# Reading a minibinder's interface with protein-disulfide isomerase

The surface in question, on protein-disulfide isomerase from Halarchaeum acidiphilum, combines an exposed strand edge with a neighbouring helical face. A 74-residue minibinder covers it, mainly with a strand and a helix. Every structure and outcome here is a computed prediction, and nothing is measured.

Target: MTVTVFEDYACPHCAHYATEVMPRIVENYTKPGTVRYEHRDFPIPVSEEWSWAGANAARAVQDALDDAAFFEYTHTLFAHQDAYVDAGARGYDYLGTVAARRRAGSTRPT

Starting binder: GILDELREAKKELDDYLNSPDSDEEAKKLGMPIINIHPKSEKEIEQAIDFLRFLLREFKANGVRYVKVNVILPQ

A model of the two together, with the target as the first chain:
């Protein structure tokens, strides 16, 4: 069964869902194969700049690595939303730092 | 039948969740949207189970700002 979820990276209600409920969905439905979980970027936007900055950063990780890296990156952004939303130059530094850490962790074979 | 159980599970979830129109801050801040696409009778049974699971998890975590839709084939 396909489940498609639309989220804005700067939305606090999206962060609440992604940190508290989404891991339970993954464990109980996605890993067993009952649900095919699809993420869609949906900038409302809550923040004109930062909803799109989060979306663009996550898609760059997906394109450079894979879907698993994408979902880990998105979870990290939602868990630390205050680290980059409306944070000026430091916000972009954070997005880049998390992406670089993810890339280094994914440079291993397979 | 099975469609009535689906509607009941969906209604129970909607009765708990805040509507997008119930709060001016909800309109401005938005919320995640979950679209569920059952394509067979078996997947409708899975959707009922999933909707009831979501309600339990949302209640356990105080999550009220989520929009959930069930999309049936025509």
């Amino acid at each position: 069964m396909t489940v498609t979820v639309f989220e804005d990276y700067a939305c606090p209600h999206c962060a609440h869902y992604a940190t508290e409920v989404m891991p339970r969905i993954v464990e109980n439905y996605t890993k067993p194969g009952t649900v095919r979980y699809e993420h869609r970027d949906f900038p409302i936007p809550v923040s004109e700049e930062w909803s799109w900055a989060g979306a663009n950063a996550a898609r760059a990780v997906q394109d450079a690595l894979d879907d698993a890296a994408f979902f880990e990156y998105t979870h990290t952004l939602f868990a630390h939303q205050d680290a980059y939303v409306d944070a000026g130059a430091r916000g972009y530094d954070y997005l880049g730092t998390v992406a670089a850490r993810r890339r280094a962790g994914s440079t291993r074979p397979t | 039948g099975i469609l009535d159980e689906l509607r009941e599970a969906k209604k129970e979830l909607d009765d708990y969740l805040n509507s997008p129109d119930s709060d001016e801050e909800a309109k401005k801040l938005g919320m995640p949207i979950i679209n569920i696409h059952p394509k067979s009778e078996k997947e409708i049974e899975q959707a009922i189970d999933f909707l009831r699971f979501l309600l339990r998890e949302f209640k356990a975590n105080g999550v009220r700002y989520v929009k959930v839709n069930v999309i049936l084939p025509q």

Mutations always belong to the binder. Each candidate is built on, and compared with, the working design, the best so far.

## Q46D

Does Q46D help or harm binding? Neither, the prediction says. On the binder's third helix, aspartate reaches target M1 and T34 just as glutamine does, so the shorter, charged side chain seems tolerated. Glutamine stays.

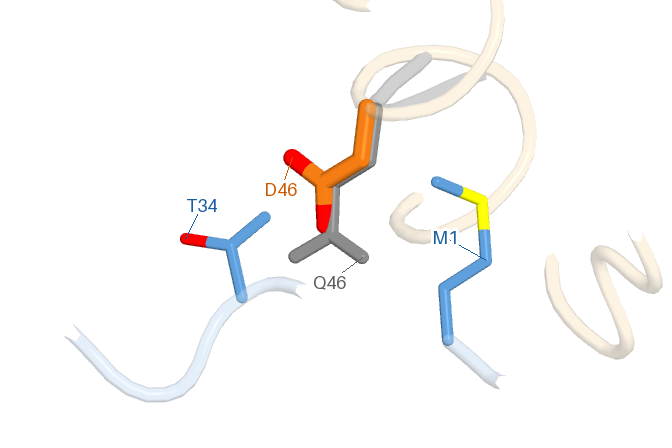
Q46D beside target M1 and T34, with the old side chain gray, the new one orange and target residues blue. Each close-up shows one of several predicted models, with close polar atoms joined by dashes; the description keeps to bonds found in a majority of the models.

## N35Q

Is N35Q a good idea or a bad one? Neither: predicted binding holds steady. This strand residue hydrogen-bonds to target T4 backbone to backbone, which either side chain allows. Glutamine also reaches target F6, without apparent benefit, and is not kept.

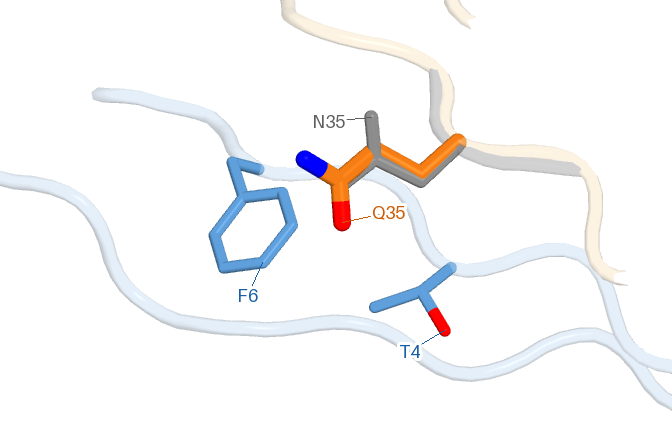
N35Q with target T4 and F6.

## Y65N

What does Y65N mean for binding? No change is predicted. Asparagine takes over this loop position's contact with target H13, suggesting that an aromatic ring is unnecessary. The working design stands.

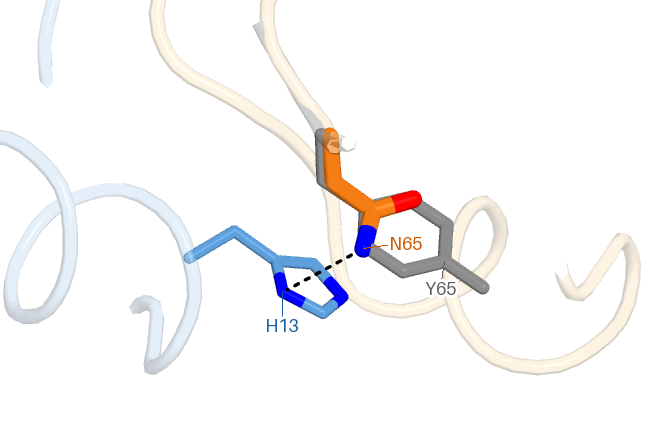
Y65N with target H13.

## L29V

True or false: L29V binds about as well as the working design? True, as modelled. In the binder's second helix, the smaller valine still meets target P12. Binder A26 gains a backbone hydrogen bond to target H13, but the candidate is not adopted.

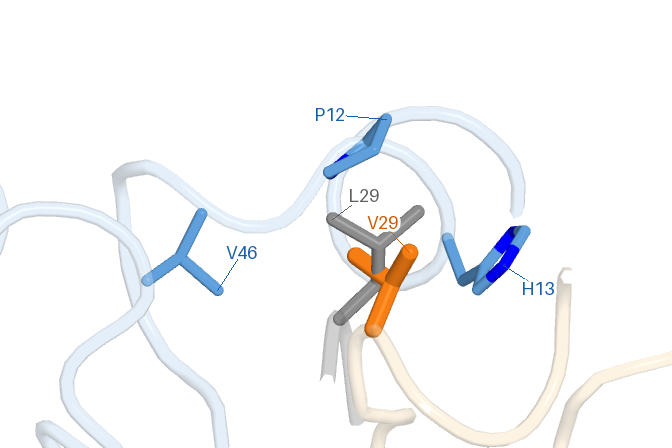
L29V with target P12, H13 and V46.

## L29Q

Does L29Q help or harm? Neither, by prediction. Polar glutamine only grazes target C11, P12, H13 and V46, and the A26 bond appears again. Leucine stays, though its hydrophobic contact with P12 seems to matter little.

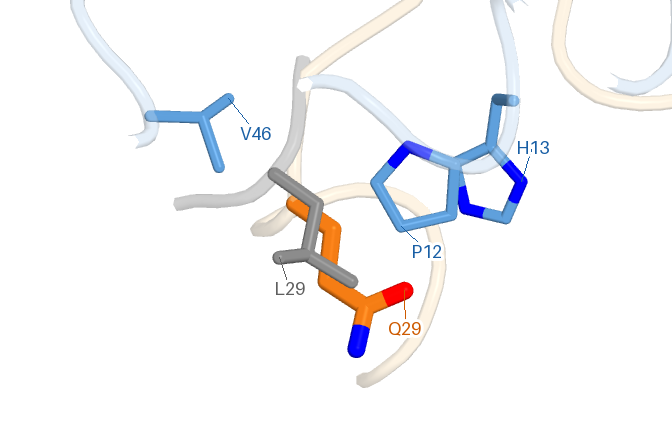
L29Q with target P12, H13 and V46.

## F50W and E57T

Are F50W and E57T together a good idea? Predicted binding stays level. Both sit on the third helix. Tryptophan keeps target M1, V3 and Y29 but loses I25, while uncharged threonine keeps target V21 and gives up the salt bridge to R24. That bridge may be dispensable, although paired mutations can mask each other. Neither is kept.

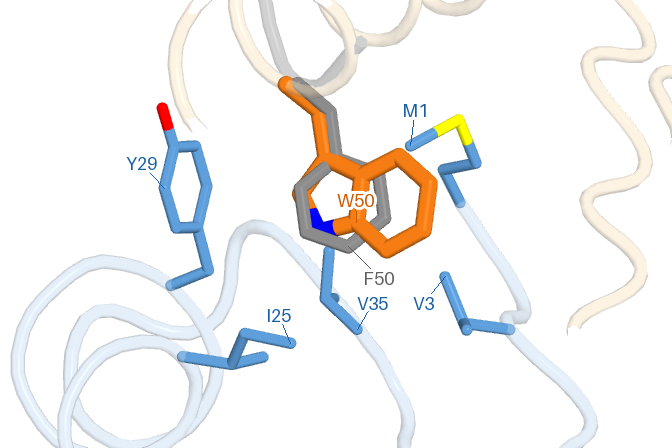
F50W with target M1, V3, I25, Y29 and V35.

## P38F

What follows from P38F? Binding is predicted to improve. At the end of the binder's strand, both residues merely brush target M1. The bond from binder A26 to target H13 appears, but it also does in neutral candidates, so contacts do not explain the gain. Perhaps removing proline's backbone constraint suits the strand. This becomes the working design.

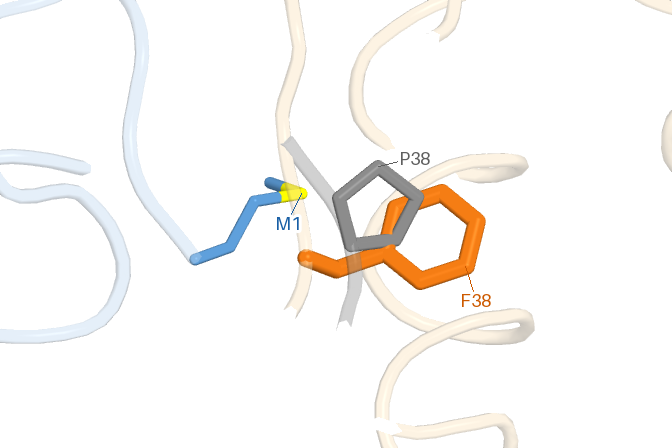
P38F with target M1.

## I34Y and N61H

True or false: I34Y with N61H leaves binding about equal? False; it is predicted to weaken. On the strand, tyrosine keeps target V5 and Y17, adds V3 and I25, and hydrogen-bonds to Y17. On the third helix, histidine keeps the backbone bond to target H16 and adds a hydrogen bond to E20. Meanwhile, binder A26, L29 and Q46 lose contacts. The larger side chains may unsettle the fit, but neither can be blamed individually. Both are dropped.

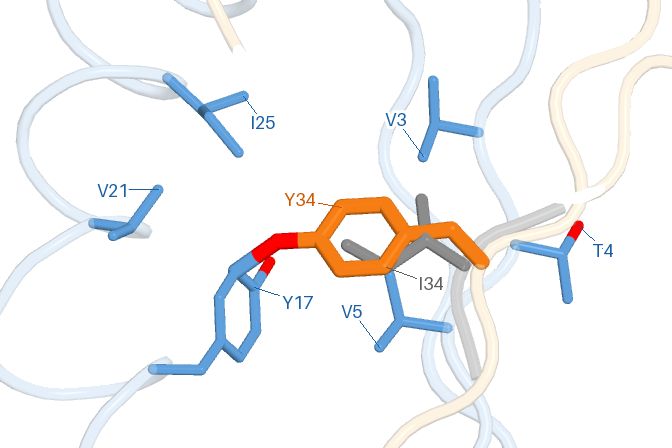
I34Y with target V3, T4, V5, Y17, V21 and I25.

## F50Q

Does F50Q help or harm? Neither, in the prediction. Glutamine lets go of target I25 but still lies against M1, V3 and Y29, so this largely hydrophobic patch seems not to require a ring. The working design is unchanged.

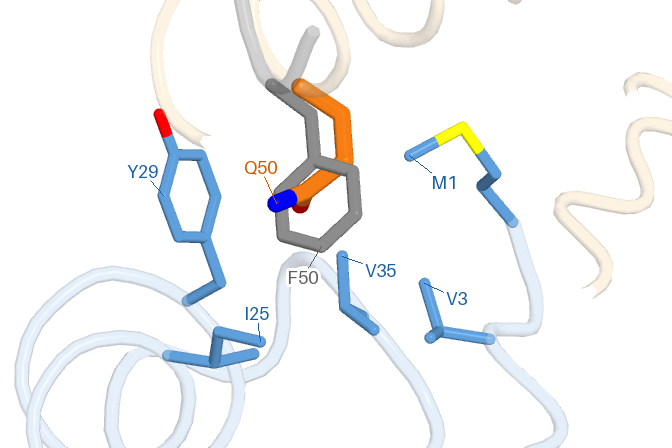
F50Q with target M1, V3, I25, Y29 and V35.

## I33V and E57D

Is shortening two side chains, with I33V and E57D, a good idea? Predicted affinity hardly moves. Valine preserves the strand's backbone bond to target F6 but no longer reaches F42. Aspartate retains the salt bridge to target R24 and loses V21. The trimming appears tolerated, and is not carried forward.

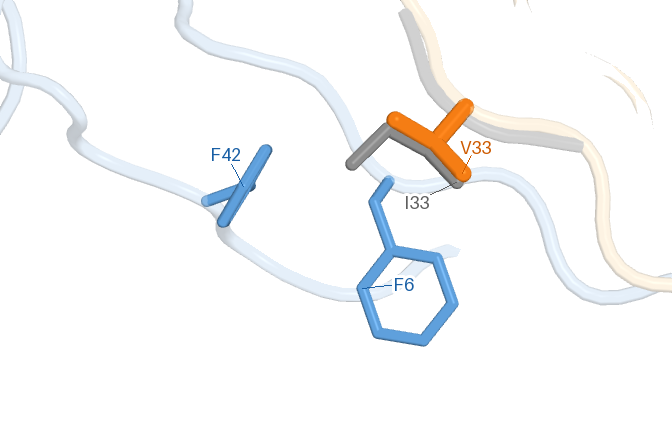
I33V with target F6 and F42.

## Y65R

What is the consequence of Y65R? Modelled binding is unaltered. Arginine rests against target H13 as tyrosine does. Elsewhere, binder K27 gains target F42 and I44 while binder A26 and L29 lose their contacts, perhaps an even trade. Tyrosine stays.

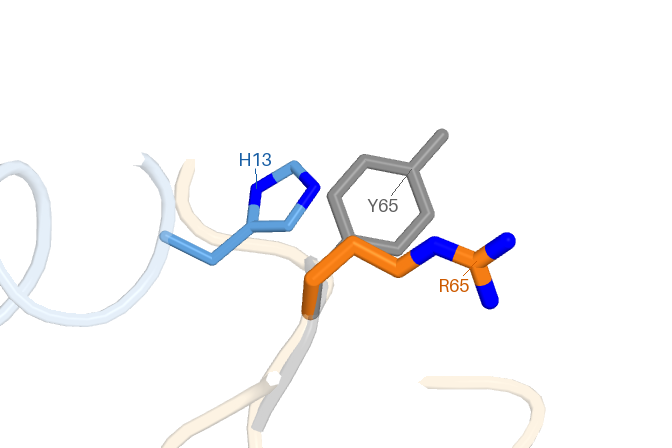
Y65R with target H13.

## H37T and F50Q

True or false: H37T with F50Q matches the working design? False; the prediction is stronger binding. Threonine maintains the backbone bond to target T2, and glutamine again keeps target M1, V3 and Y29 without I25. Since F50Q alone is neutral, the gain probably comes from H37T or the combination. No new contact explains it, though β-branched threonine generally favors strands. Both mutations enter the working design.

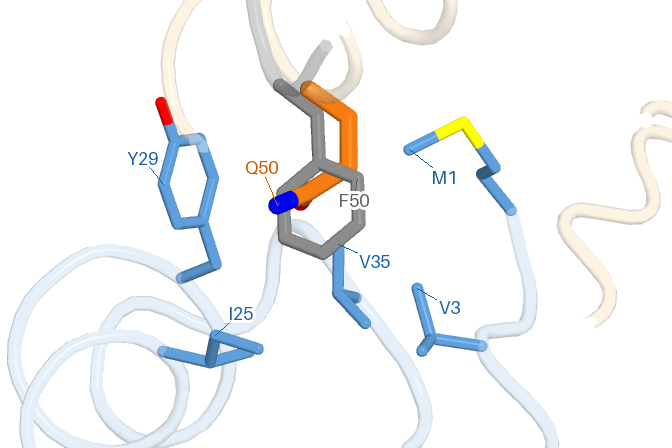
F50Q with target M1, V3, I25, Y29 and V35.

## Q46S

Does Q46S help or harm? Again neither, as computed. Little serine keeps target M1 but loses T34. Taken with Q46D, this suggests that the position asks little of its side chain. Glutamine remains.

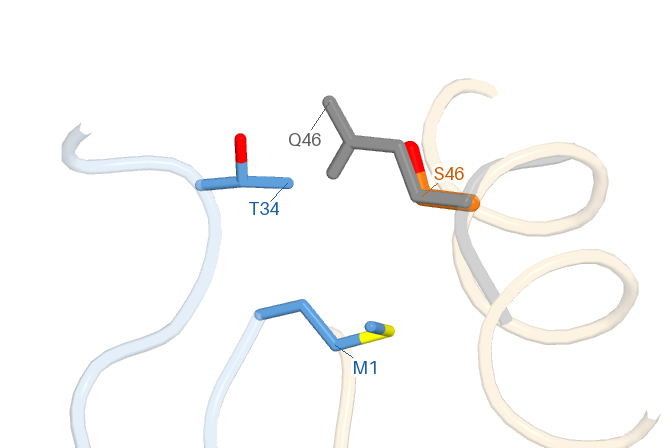
Q46S with target M1 and T34.

## Y65R alongside T37 and Q50

Is Y65R a good idea in this background? Yes, predicted affinity rises. Here tyrosine touches target H13 and hydrogen-bonds to H16, whereas arginine keeps only H13. Binder K27 again gains target F42 and I44, but it also does so in the neutral Y65R candidate, so that is no sufficient explanation. The effect seems to depend on the surrounding sequence. Arginine joins the working design.

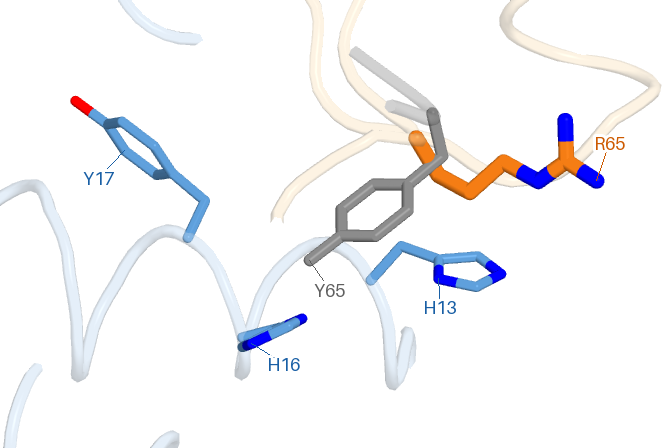
Y65R with target H13, H16 and Y17.

## D49I

What does D49I do to binding? Little, by prediction. On the third helix, aspartate's hydrogen bond to target Y29 gives way to a hydrophobic contact with the same residue. Tyrosine offers both a hydroxyl and a ring, which may explain why either serves. Aspartate stays.

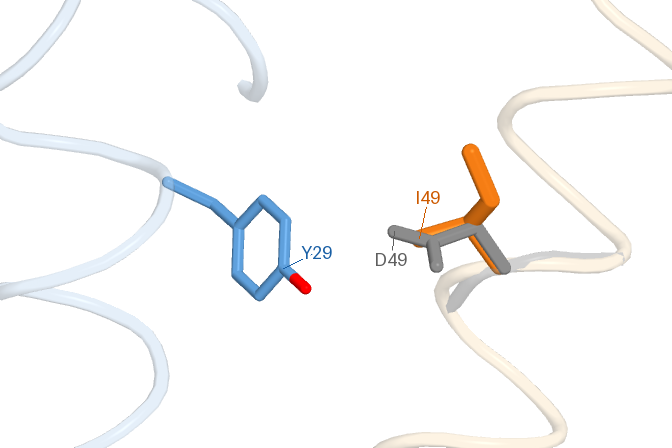
D49I with target Y29.

## I33S and F53S

True or false: I33S with F53S binds about equally? False; predicted binding is far weaker, and the binder sits differently. Isoleucine lies against target F6 and F42, but serine 33 leaves both, its backbone bond moving from F6 to T4. Phenylalanine, on the third helix, spans target R24, I25, N28 and Y29, but serine 53 holds only Y29, now with hydrogen bonds. Losing hydrophobic bulk probably unseats the binder, though the two effects cannot be separated. The candidate is discarded.

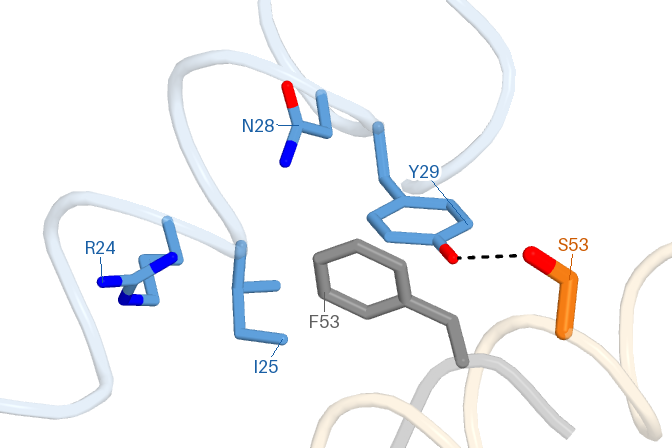
F53S with target R24, I25, N28 and Y29.

## K27E

Does K27E help or harm? Neither, the model indicates. On the second helix, glutamate meets target F42 and I44 as lysine does. These nonpolar partners presumably respond to the side chain's carbon stem more than its charge. Lysine is retained.

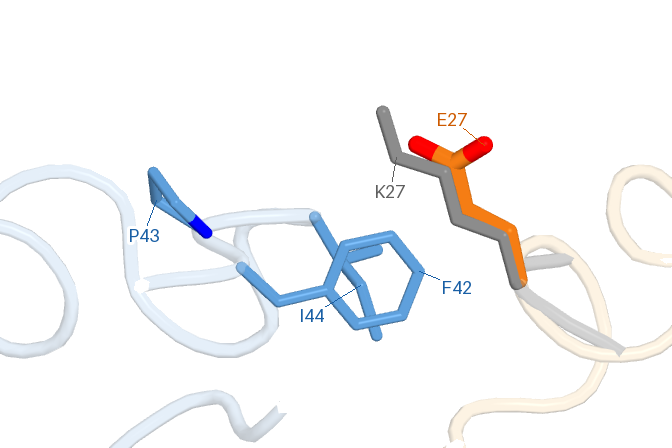
K27E with target F42, P43 and I44.

## I36A and Q50R

Are I36A and Q50R a good idea together? No, predicted binding drops. On the strand, isoleucine's contact with target M1 shrinks to a faint touch on M1 and T2. Arginine keeps target M1 and Y29 and hydrogen-bonds to T34, but loses V3. Thinner packing around the start of the target chain may be the cost, with either mutation or both responsible. Neither is adopted.

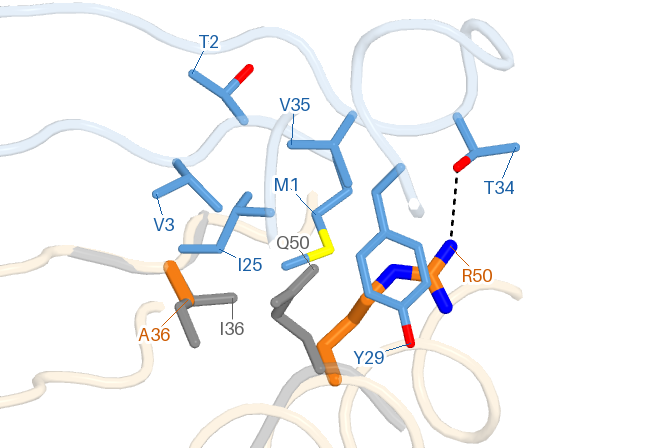
Q50R and I36A with target M1, T2, V3, I25, Y29, T34 and V35.

## What this target wants from a binder

The best design carries H37T, P38F, F50Q and Y65R. It is predicted to bind far better than the starting binder, with a confidently modelled interface.

Final binder: GILDELREAKKELDDYLNSPDSDEEAKKLGMPIINITFKSEKEIEQAIDQLRFLLREFKANGVRRVKVNVILPQ

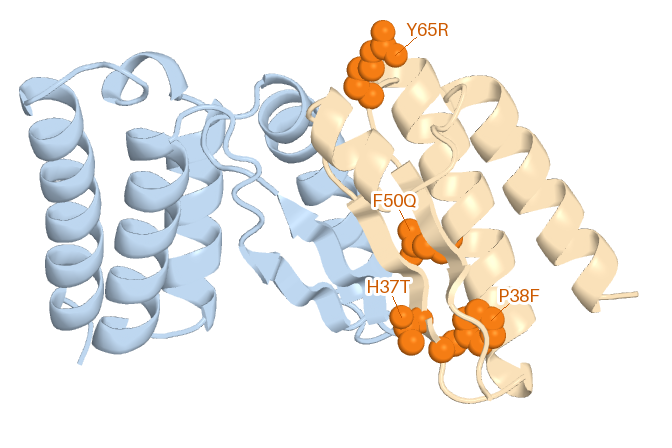
The final complex, with the target pale blue, the binder pale orange and side chains that differ from the start as orange spheres.

The predictions favor a strand whose positions 33, 35 and 37 pair backbone to backbone with target F6, T4 and T2. They favor aliphatic side chains at binder 33, 34 and 36, phenylalanine over proline at 38, and threonine at 37 alongside glutamine at 50.

Against the target's helical face, the favored design keeps binder F53 across target R24, I25, N28 and Y29, with binder L54 and F58 adding hydrophobic contacts that no candidate tests. Binder 57 can pair an acid with target R24, though this appears optional. Arginine at 65 is favored only in the later background, and binder positions 27, 29, 46 and 49 tolerate the substitutions tried.

What should a designer avoid? The predictions disfavor serines at 33 and 53 together, alanine at 36 with arginine at 50, and tyrosine at 34 with histidine at 61. Each of these pairs adds side-chain hydrogen bonds and still lowers predicted binding, which suggests that a well-seated strand and snug hydrophobic packing matter more here.